The target is a CarboxypepD_reg-like domain-containing protein from Bacteroidota, possibly a single domain of it.

Target sequence: MWEISMDIIDLSKKSISGKIFNSKTKEPLINAKLTLSVEQNGSTKKIALISNENGIYQAELNGKLKKIEVEYIAYRNLKIDVEKL

Starting antibody Fv, numbered sequentially along each chain: VH: EVQLQQSGPELVKPGASVKISCKTSGYTLPVPYSYWVKQSLGKSLEWIGGNHTNTGTATYKQFFKGKATLTVDKSSSTAYMELRSLTSEDSAVYYCARYAFSPGSNMFFWGQGTSVTVSS VL: DIVMTQSQKFMSTSVGDRVSVTCKSSQNVDTNVAWYQQKPGQSPKALIYSASTRFSGVPDHFTGSGSGTDFTLTISNVQSADLAEYFCQQTSDAVFTFGGGTKLEIK

In silico complex, binder last:
């Protein structure tokens, strides 16, 4: 079973960035899909983005980041509850 | 319209090997995932295995380990499946498929299928 | 490996009806389920991914639902062109698996 690892390099009120990689090999995961759940004014909105050719992701946030889901084809999904960090 | 082009039909004898190609010509993402499916006449779809084109790392359904070998030529965007030690049970149509994530709608394409007939 | 079971091999319906094709997984697959349509003599066509999201260009009378282990493809206002076999597939693990298929016939 291959597993996804995620580094959060920068997290601020306005942005998040970091890397997606294979837990064992440390290879960057290219074309991983991240779905960010962001709370705005009492409702939750989702932002989708794709990791680049170096496994790097970056997104602007328009609210409080609550949850991160990461998908990579043929890997177990990674789910992160940001409030539990 | 984007379509995967597979190599033509194969008529072979038991014990032989075949190598089926699957070329992709429409690129919307740099690193697609390719996989292969077997369908015997009148039967369900069987997943054989798949690999990521950037690394060539392959995963196989257990039944097909030792039967199928999946490779990728990244420079030509061509995926290959070699089937070895063929028996009449390997007679089927074989499909390649390509899957890629997108921020909007994910993308999925099938090849036209390659008929393999093992005569005994 | 995760087994995908479509308990109904055949279903009969009439034009204009609403039909539901079911699929059960042997393990929790979250929403990592896709649905395919295959008409006779053709390659499969992708309909649904992530259990409920239609691929681009798929008519909206195809609706996917479910999570965990129980999944349904619903075809509203069935048309003659919907005569086909329908397959579910899980993509939750390194080894994908298909359901056995459900053939939809028009009375």
């Amino acid at each position: 079973m291959w597993e996804i690892s995620m580094d959060i390099i920068d997290l601020s009120k306005k942005s998040i960035s970091g890397k997606i990689f294979n837990s064992k090999t440390k290879e960057p995961l290219i074309n991983a899909k991240l779905t960010l759940s962001v709370e705005q004014n009492g409702s939750t909105k989702k932002i989708a983005l794709i990791s680049n050719e170096n496994g790097i992701y970056q997104a602007e946030l328009n609210g409080k980041l609550k949850k991160i889901e990461v998908e990579y084809i043929a890997y177990r999904n990674l789910k992160i509850d940001v409030e539990k960090l | 319209e984007v379509q995967l082009q597979q190599s033509g039909p194969e008529l072979v004898k038991p014990g032989a090997s075949v190598k089926i190609s699957c070329k992709t010509s429409g690129y919307t993402l740099p690193v697609p995932y390719s996989y292969w499916v077997k369908q015997s006449l009148g039967k369900s779809l069987e997943w054989i295995g798949g690999n990521h084109t950037n690394t060539g790392t392959a995963t196989y359904k257990q039944f097909f380990k030792g039967k199928a070998t999946l490779t990728v030529d990244k420079s030509s965007s061509t995926a290959y499946m070699e089937l070895r030690s063929l028996t009449s049970e390997d007679s089927a149509v074989y499909y390649c498929a390509r899957y890629a994530f997108s921020p909007g709608s994910n993308m999925f394409f099938w090849g036209q299928g390659t008929s393999v007939t093992v005569s005994s | 490996d995760i087994v995908m079971t479509q308990s109904q091999k055949f279903m009969s319906t009439s034009v204009g009806d609403r039909v539901s094709v079911t699929c059960k997984s042997s393990q929790n697959v979250d929403t990592n389920v896709a649905w395919y349509q295959q008409k006779p003599g053709q390659s499969p066509k992708a309909l649904i991914y992530s259990a409920s999201t239609r691929f681009s260009g798929v008519p909206d009378h195809f609706t996917g639902s479910g999570s965990g282990t129980d999944f349904t493809l619903t075809i509203s206002n069935v048309q003659s062109a919907d005569l086909a076999e329908y397959f579910c597939q899980q993509t939750s693990d390194a080894v994908f698996t298909f359901g056995g298929g459900t053939k939809l016939e028009i009375k």

All structures and effects on binding described here are computed, not measured.

The first trial makes VH P103F in CDR-H3, where the proline rests against target Ile50. The variant comes out behind the starting design in the prediction. It has no reliable pose, so its contacts are unknown; phenylalanine may be too bulky, or the loop may need proline's rigidity.

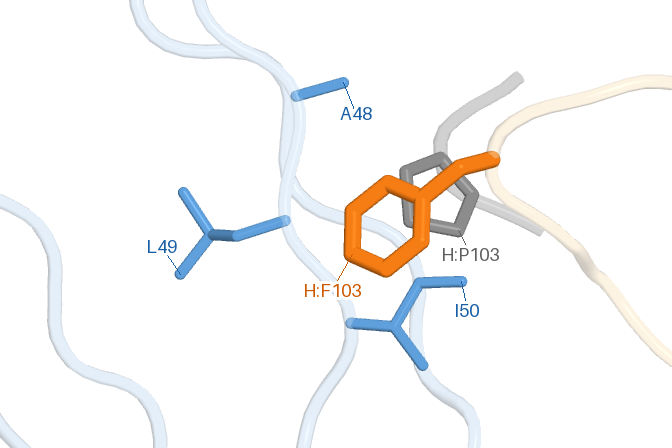
VH P103F near target Ala48, Leu49 and Ile50, with the old side chain gray, the new one orange and target residues blue. Only one of the repeated predictions is pictured each time, with dashes for its possible hydrogen bonds; the text goes by what most predictions agree on, which may be fewer bonds.

Trial 2, VH F101K, replaces a CDR-H3 ring that lies against target Asn31, Lys33, Glu71, Tyr72 and Ile73, while its backbone hydrogen-bonds to Asn31. The mutation is expected to reduce affinity sharply. No dependable pose emerges. Lysine probably cannot reproduce the ring's broad packing and may bring positive charge near target Lys33.

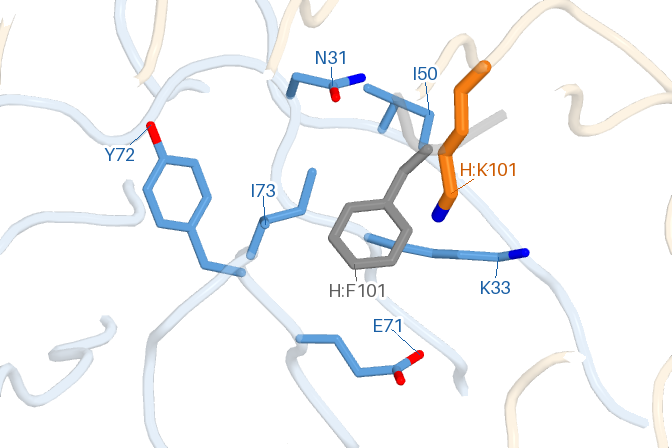
VH F101K overlaid on the earlier pose, with target Asn31, Lys33, Ile50 and Glu71 to Ile73.

In trial 3, VL S92E alters a CDR-L3 serine that only grazes target Tyr75 and Arg76. This variant comes out behind in the prediction. Although glutamate might pair with the arginine, the pose is too uncertain to show this or explain the loss.

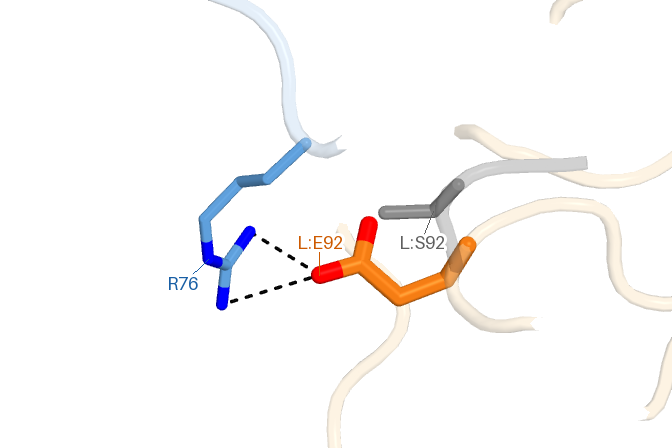
VL S92E beside target Arg76.

Trial 4 tests VH F101I, removing the ring that spans target Asn31, Lys33 and Glu71 to Ile73. It is expected to reduce affinity, and the starting design remains the baseline. The pose is again unreliable. Hydrophobicity alone seems insufficient here, perhaps because branched isoleucine lacks the ring's reach and flat face.

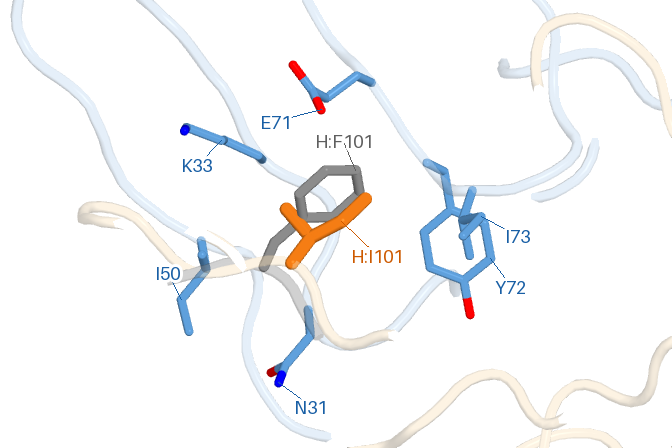
VH F101I with target Asn31, Lys33, Ile50 and Glu71 to Ile73.

Trial 5 introduces VL F96L in CDR-L3, where phenylalanine contacts target Ile73 and Ala74. The variant comes out ahead in the prediction and becomes the baseline. Leucine retains only the Ala74 contact, but VL Thr91 now meets target Ile73, VL Asn32 hydrogen-bonds to target Asn77, and the VH Gly104 backbone bonds to target Lys33. A smaller nonpolar side chain may let the surrounding loops settle closer.

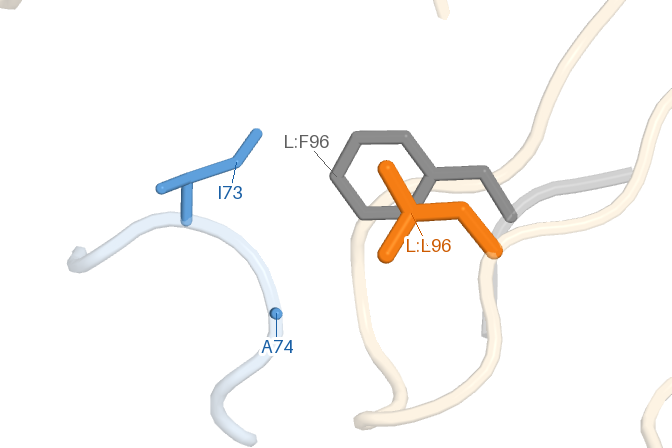
VL F96L beside target Ile73 and Ala74.

In trial 6, VL L96Q puts an amide in place of the leucine touching target Ala74. A large reduction in affinity is expected. Glutamine merely brushes target Ile73 and Ala74, and the VH Gly104 bond to target Lys33 disappears. These nonpolar side chains probably offer the amide little in return for shedding water.

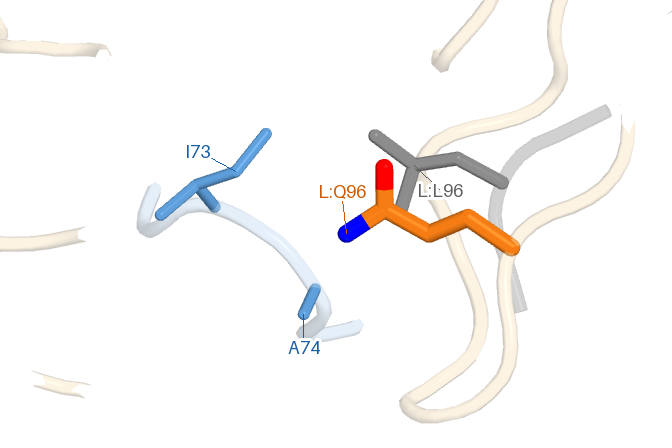
VL L96Q beside target Ile73 and Ala74.

Trial 7 combines VH N54D, VL D30E and VL S92R. In the baseline, VH Asn54 in CDR-H2 contacts target Ile30, VL Asp30 in CDR-L1 forms a salt bridge with target Lys79, and VL Ser92 makes a backbone-to-backbone hydrogen bond with target Arg76. The combination comes out far behind in the prediction.

VL Glu30 keeps the salt bridge and bonds to target Asn77, but VH Asp54 approaches target Glu27 and VL Arg92 approaches target Arg76, both pairings of like charges. The pose shifts: VH His52 loses its bond to the target Ile73 backbone and VH Phe101 leaves target Lys33 and Glu71, while VH Phe108 reaches target Ile73 and VL Ser50 bonds to target Glu71. Repulsion is a plausible cause, though no single mutation can be blamed.

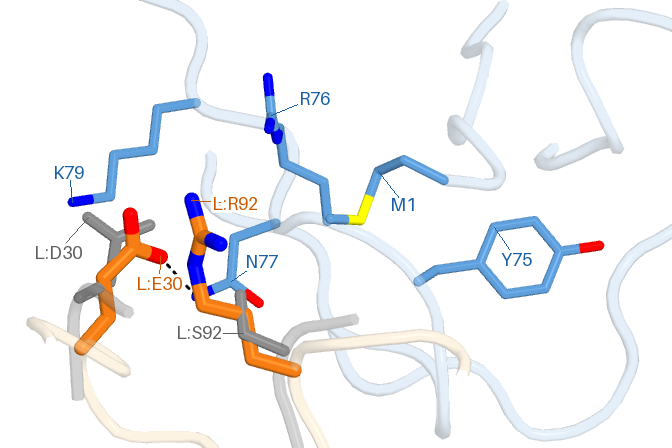
VL S92R and VL D30E with target Met1, Tyr75, Arg76, Asn77 and Lys79.

Trial 8, VH F101Y, adds a hydroxyl to the ring lying against target Lys33 and Glu71 to Ile73. The mutation is expected to enhance affinity and is carried forward. Tyrosine preserves that packing, hydrogen-bonds to the target Ile73 backbone, and restores the contact and backbone bond with target Asn31. VL Leu96 also reaches target Ile73. The likely advantage is an added polar anchor without sacrificing the ring that lysine and isoleucine lack.

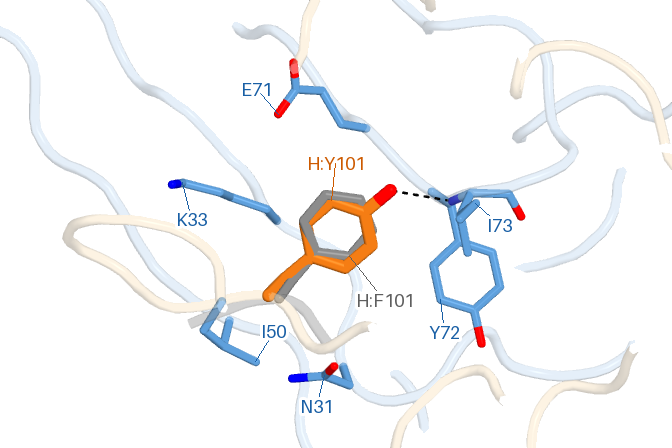
VH F101Y with target Asn31, Lys33, Ile50 and Glu71 to Ile73.

Trial 9 makes VL L96D, replacing the leucine that now contacts both target Ile73 and Ala74. The prediction puts it far behind the baseline. No trustworthy pose results, but burying a charge against this nonpolar patch would be costly, consistent with the glutamine result.

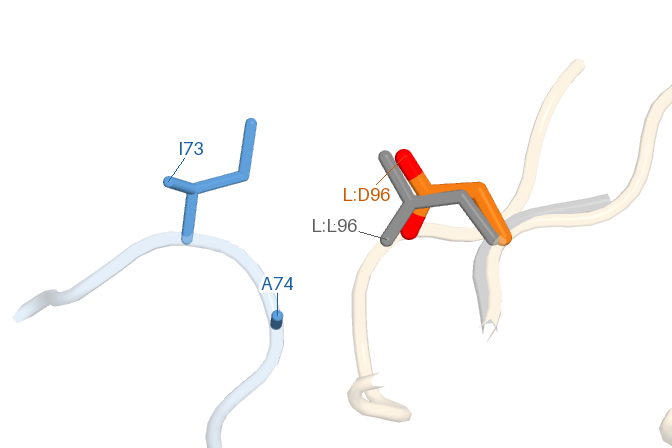
VL L96D overlaid on the earlier pose, with target Ile73 and Ala74.

In trial 10, VL N32Q lengthens a CDR-L1 side chain that hydrogen-bonds to target Asn77. The variant comes out ahead in the prediction and is the new baseline. Glutamine keeps that bond, adds bonds to the backbone of target Tyr75 and Asn77, and lies against target Arg76 and Asn77. VH His52 gains contact with target Trp2, while VH Tyr101 loses its backbone bond to target Asn31. The extra methylene probably brings the amide within reach of the target's main chain.

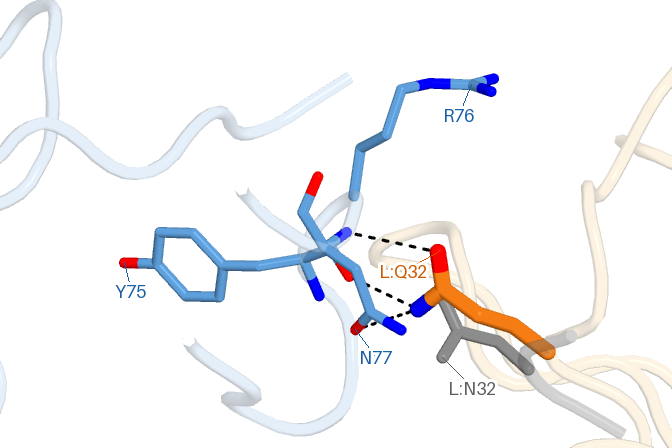
VL N32Q with target Tyr75, Arg76 and Asn77.

Trial 11 applies VH N54D alone, at the asparagine touching target Ile30. Predicted affinity is essentially unchanged, and the baseline stays. Aspartate keeps the contact, though VH His52 loses target Trp2. This suggests that the mutation alone does not explain trial 7, although the baseline has since changed.

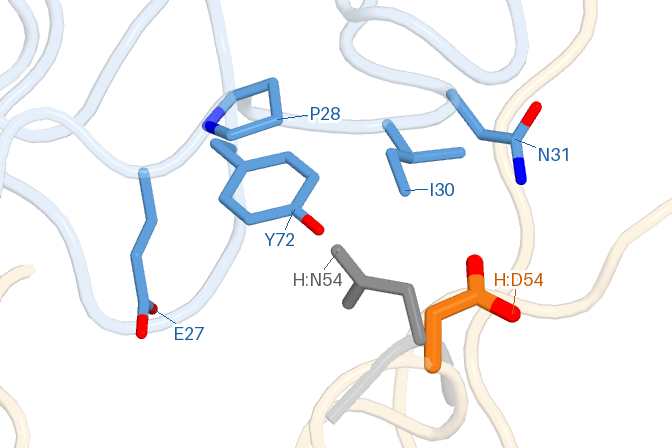
VH N54D with target Glu27, Pro28, Ile30, Asn31 and Tyr72.

Trial 12 tests VH P32L in CDR-H1, where proline touches target Asn31. The variant comes out level in the prediction and is not kept. Leucine extends the contact to target Tyr72 and Ile73, and VH Tyr101 meets target Ala32. These contacts do not explain the lack of gain.

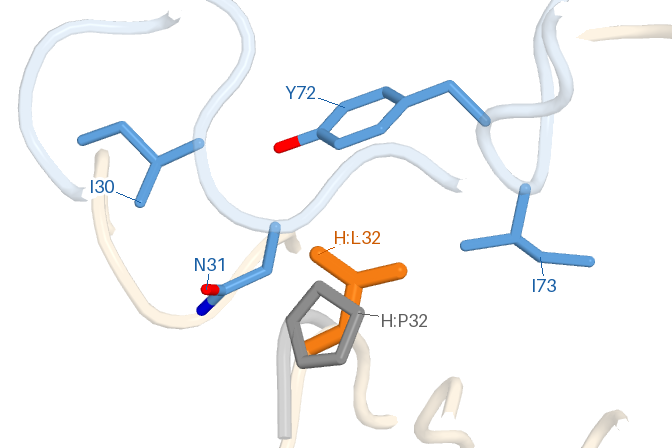
VH P32L with target Ile30, Asn31, Tyr72 and Ile73.

In trial 13, VH Y99V shrinks a CDR-H3 residue resting on target Ile73. Little change in affinity is expected, so tyrosine stays. Valine still contacts the isoleucine, although the VH Gly104 bond to target Lys33 is lost. A smaller nonpolar group apparently suffices here.

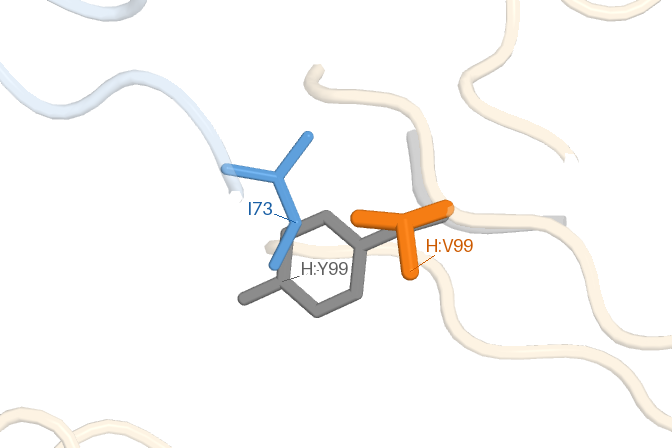
VH Y99V beside target Ile73.

Trial 14, VH P30Y, replaces another CDR-H1 proline touching target Asn31. The prediction is about even with the baseline, which is retained. Tyrosine keeps the same partner, and VH Pro32 gains contact with target Tyr72. The ring seems to find little additional surface to use.

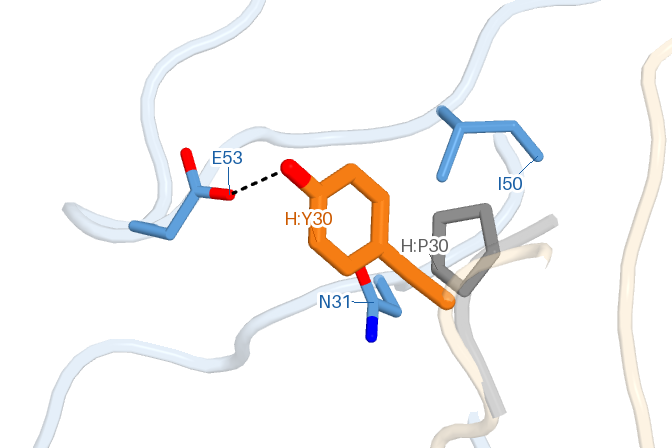
VH P30Y with target Asn31, Ile50 and Glu53.

Trial 15 combines VH P32V, VH N54H and VH S102T. Beforehand, the proline touches target Asn31, the asparagine touches target Ile30, and the CDR-H3 serine's backbone bonds to target Lys33. Together they are expected to enhance affinity, and all are kept. Each of those interactions persists, VH Val32 adds target Tyr72, and VH Tyr101 adds target Ala32, while VL Gln32 loses contact with target Arg76. Closer packing may help, but VH P32L made similar contacts without benefit, and no mutation can be credited individually.

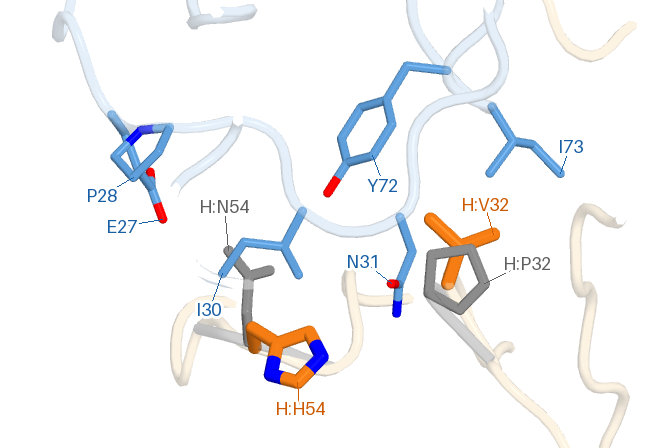
VH P32V and VH N54H with target Glu27, Pro28, Ile30, Asn31, Tyr72 and Ile73.

The best design carries VH P32V, N54H, F101Y and S102T with VL N32Q and F96L. It comes out far ahead of the starting design in the prediction, with a confidently modelled interface.

Final sequence: VH: EVQLQQSGPELVKPGASVKISCKTSGYTLPVVYSYWVKQSLGKSLEWIGGNHTHTGTATYKQFFKGKATLTVDKSSSTAYMELRSLTSEDSAVYYCARYAYTPGSNMFFWGQGTSVTVSS VL: DIVMTQSQKFMSTSVGDRVSVTCKSSQNVDTQVAWYQQKPGQSPKALIYSASTRFSGVPDHFTGSGSGTDFTLTISNVQSADLAEYFCQQTSDAVLTFGGGTKLEIK

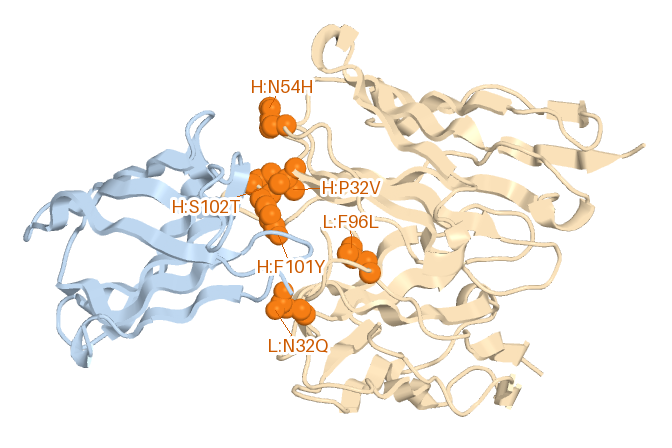
The final complex, with the target pale blue, the binder pale orange and side chains differing from the start as orange spheres.

The predictions favor a binder that covers target Ile73 and Ala74 with nonpolar groups while hydrogen-bonding to the surrounding backbone. VH position 101 favors an aromatic ring, preferably tyrosine, whereas VL position 96 does best with leucine. VH Tyr33, VH Tyr99 and VL Thr91 complete that cover, and VH His52 also bonds to the target Ile73 backbone. On one flank, glutamine at VL position 32 reaches target Tyr75 and Asn77, and VL Asp30 pairs with target Lys79. On the other, VH Thr102, Gly104 and Asn106 bond to target Lys33, with VH Pro103 against target Ala48 and Ile50. VH positions 30, 32, 54 and 99 tolerate the substitutions tested singly. The predictions disfavor lysine or isoleucine at VH 101, phenylalanine at VH 103, glutamine or aspartate at VL 96, glutamate at VL 92 and, less certainly, like charges facing each other across the interface.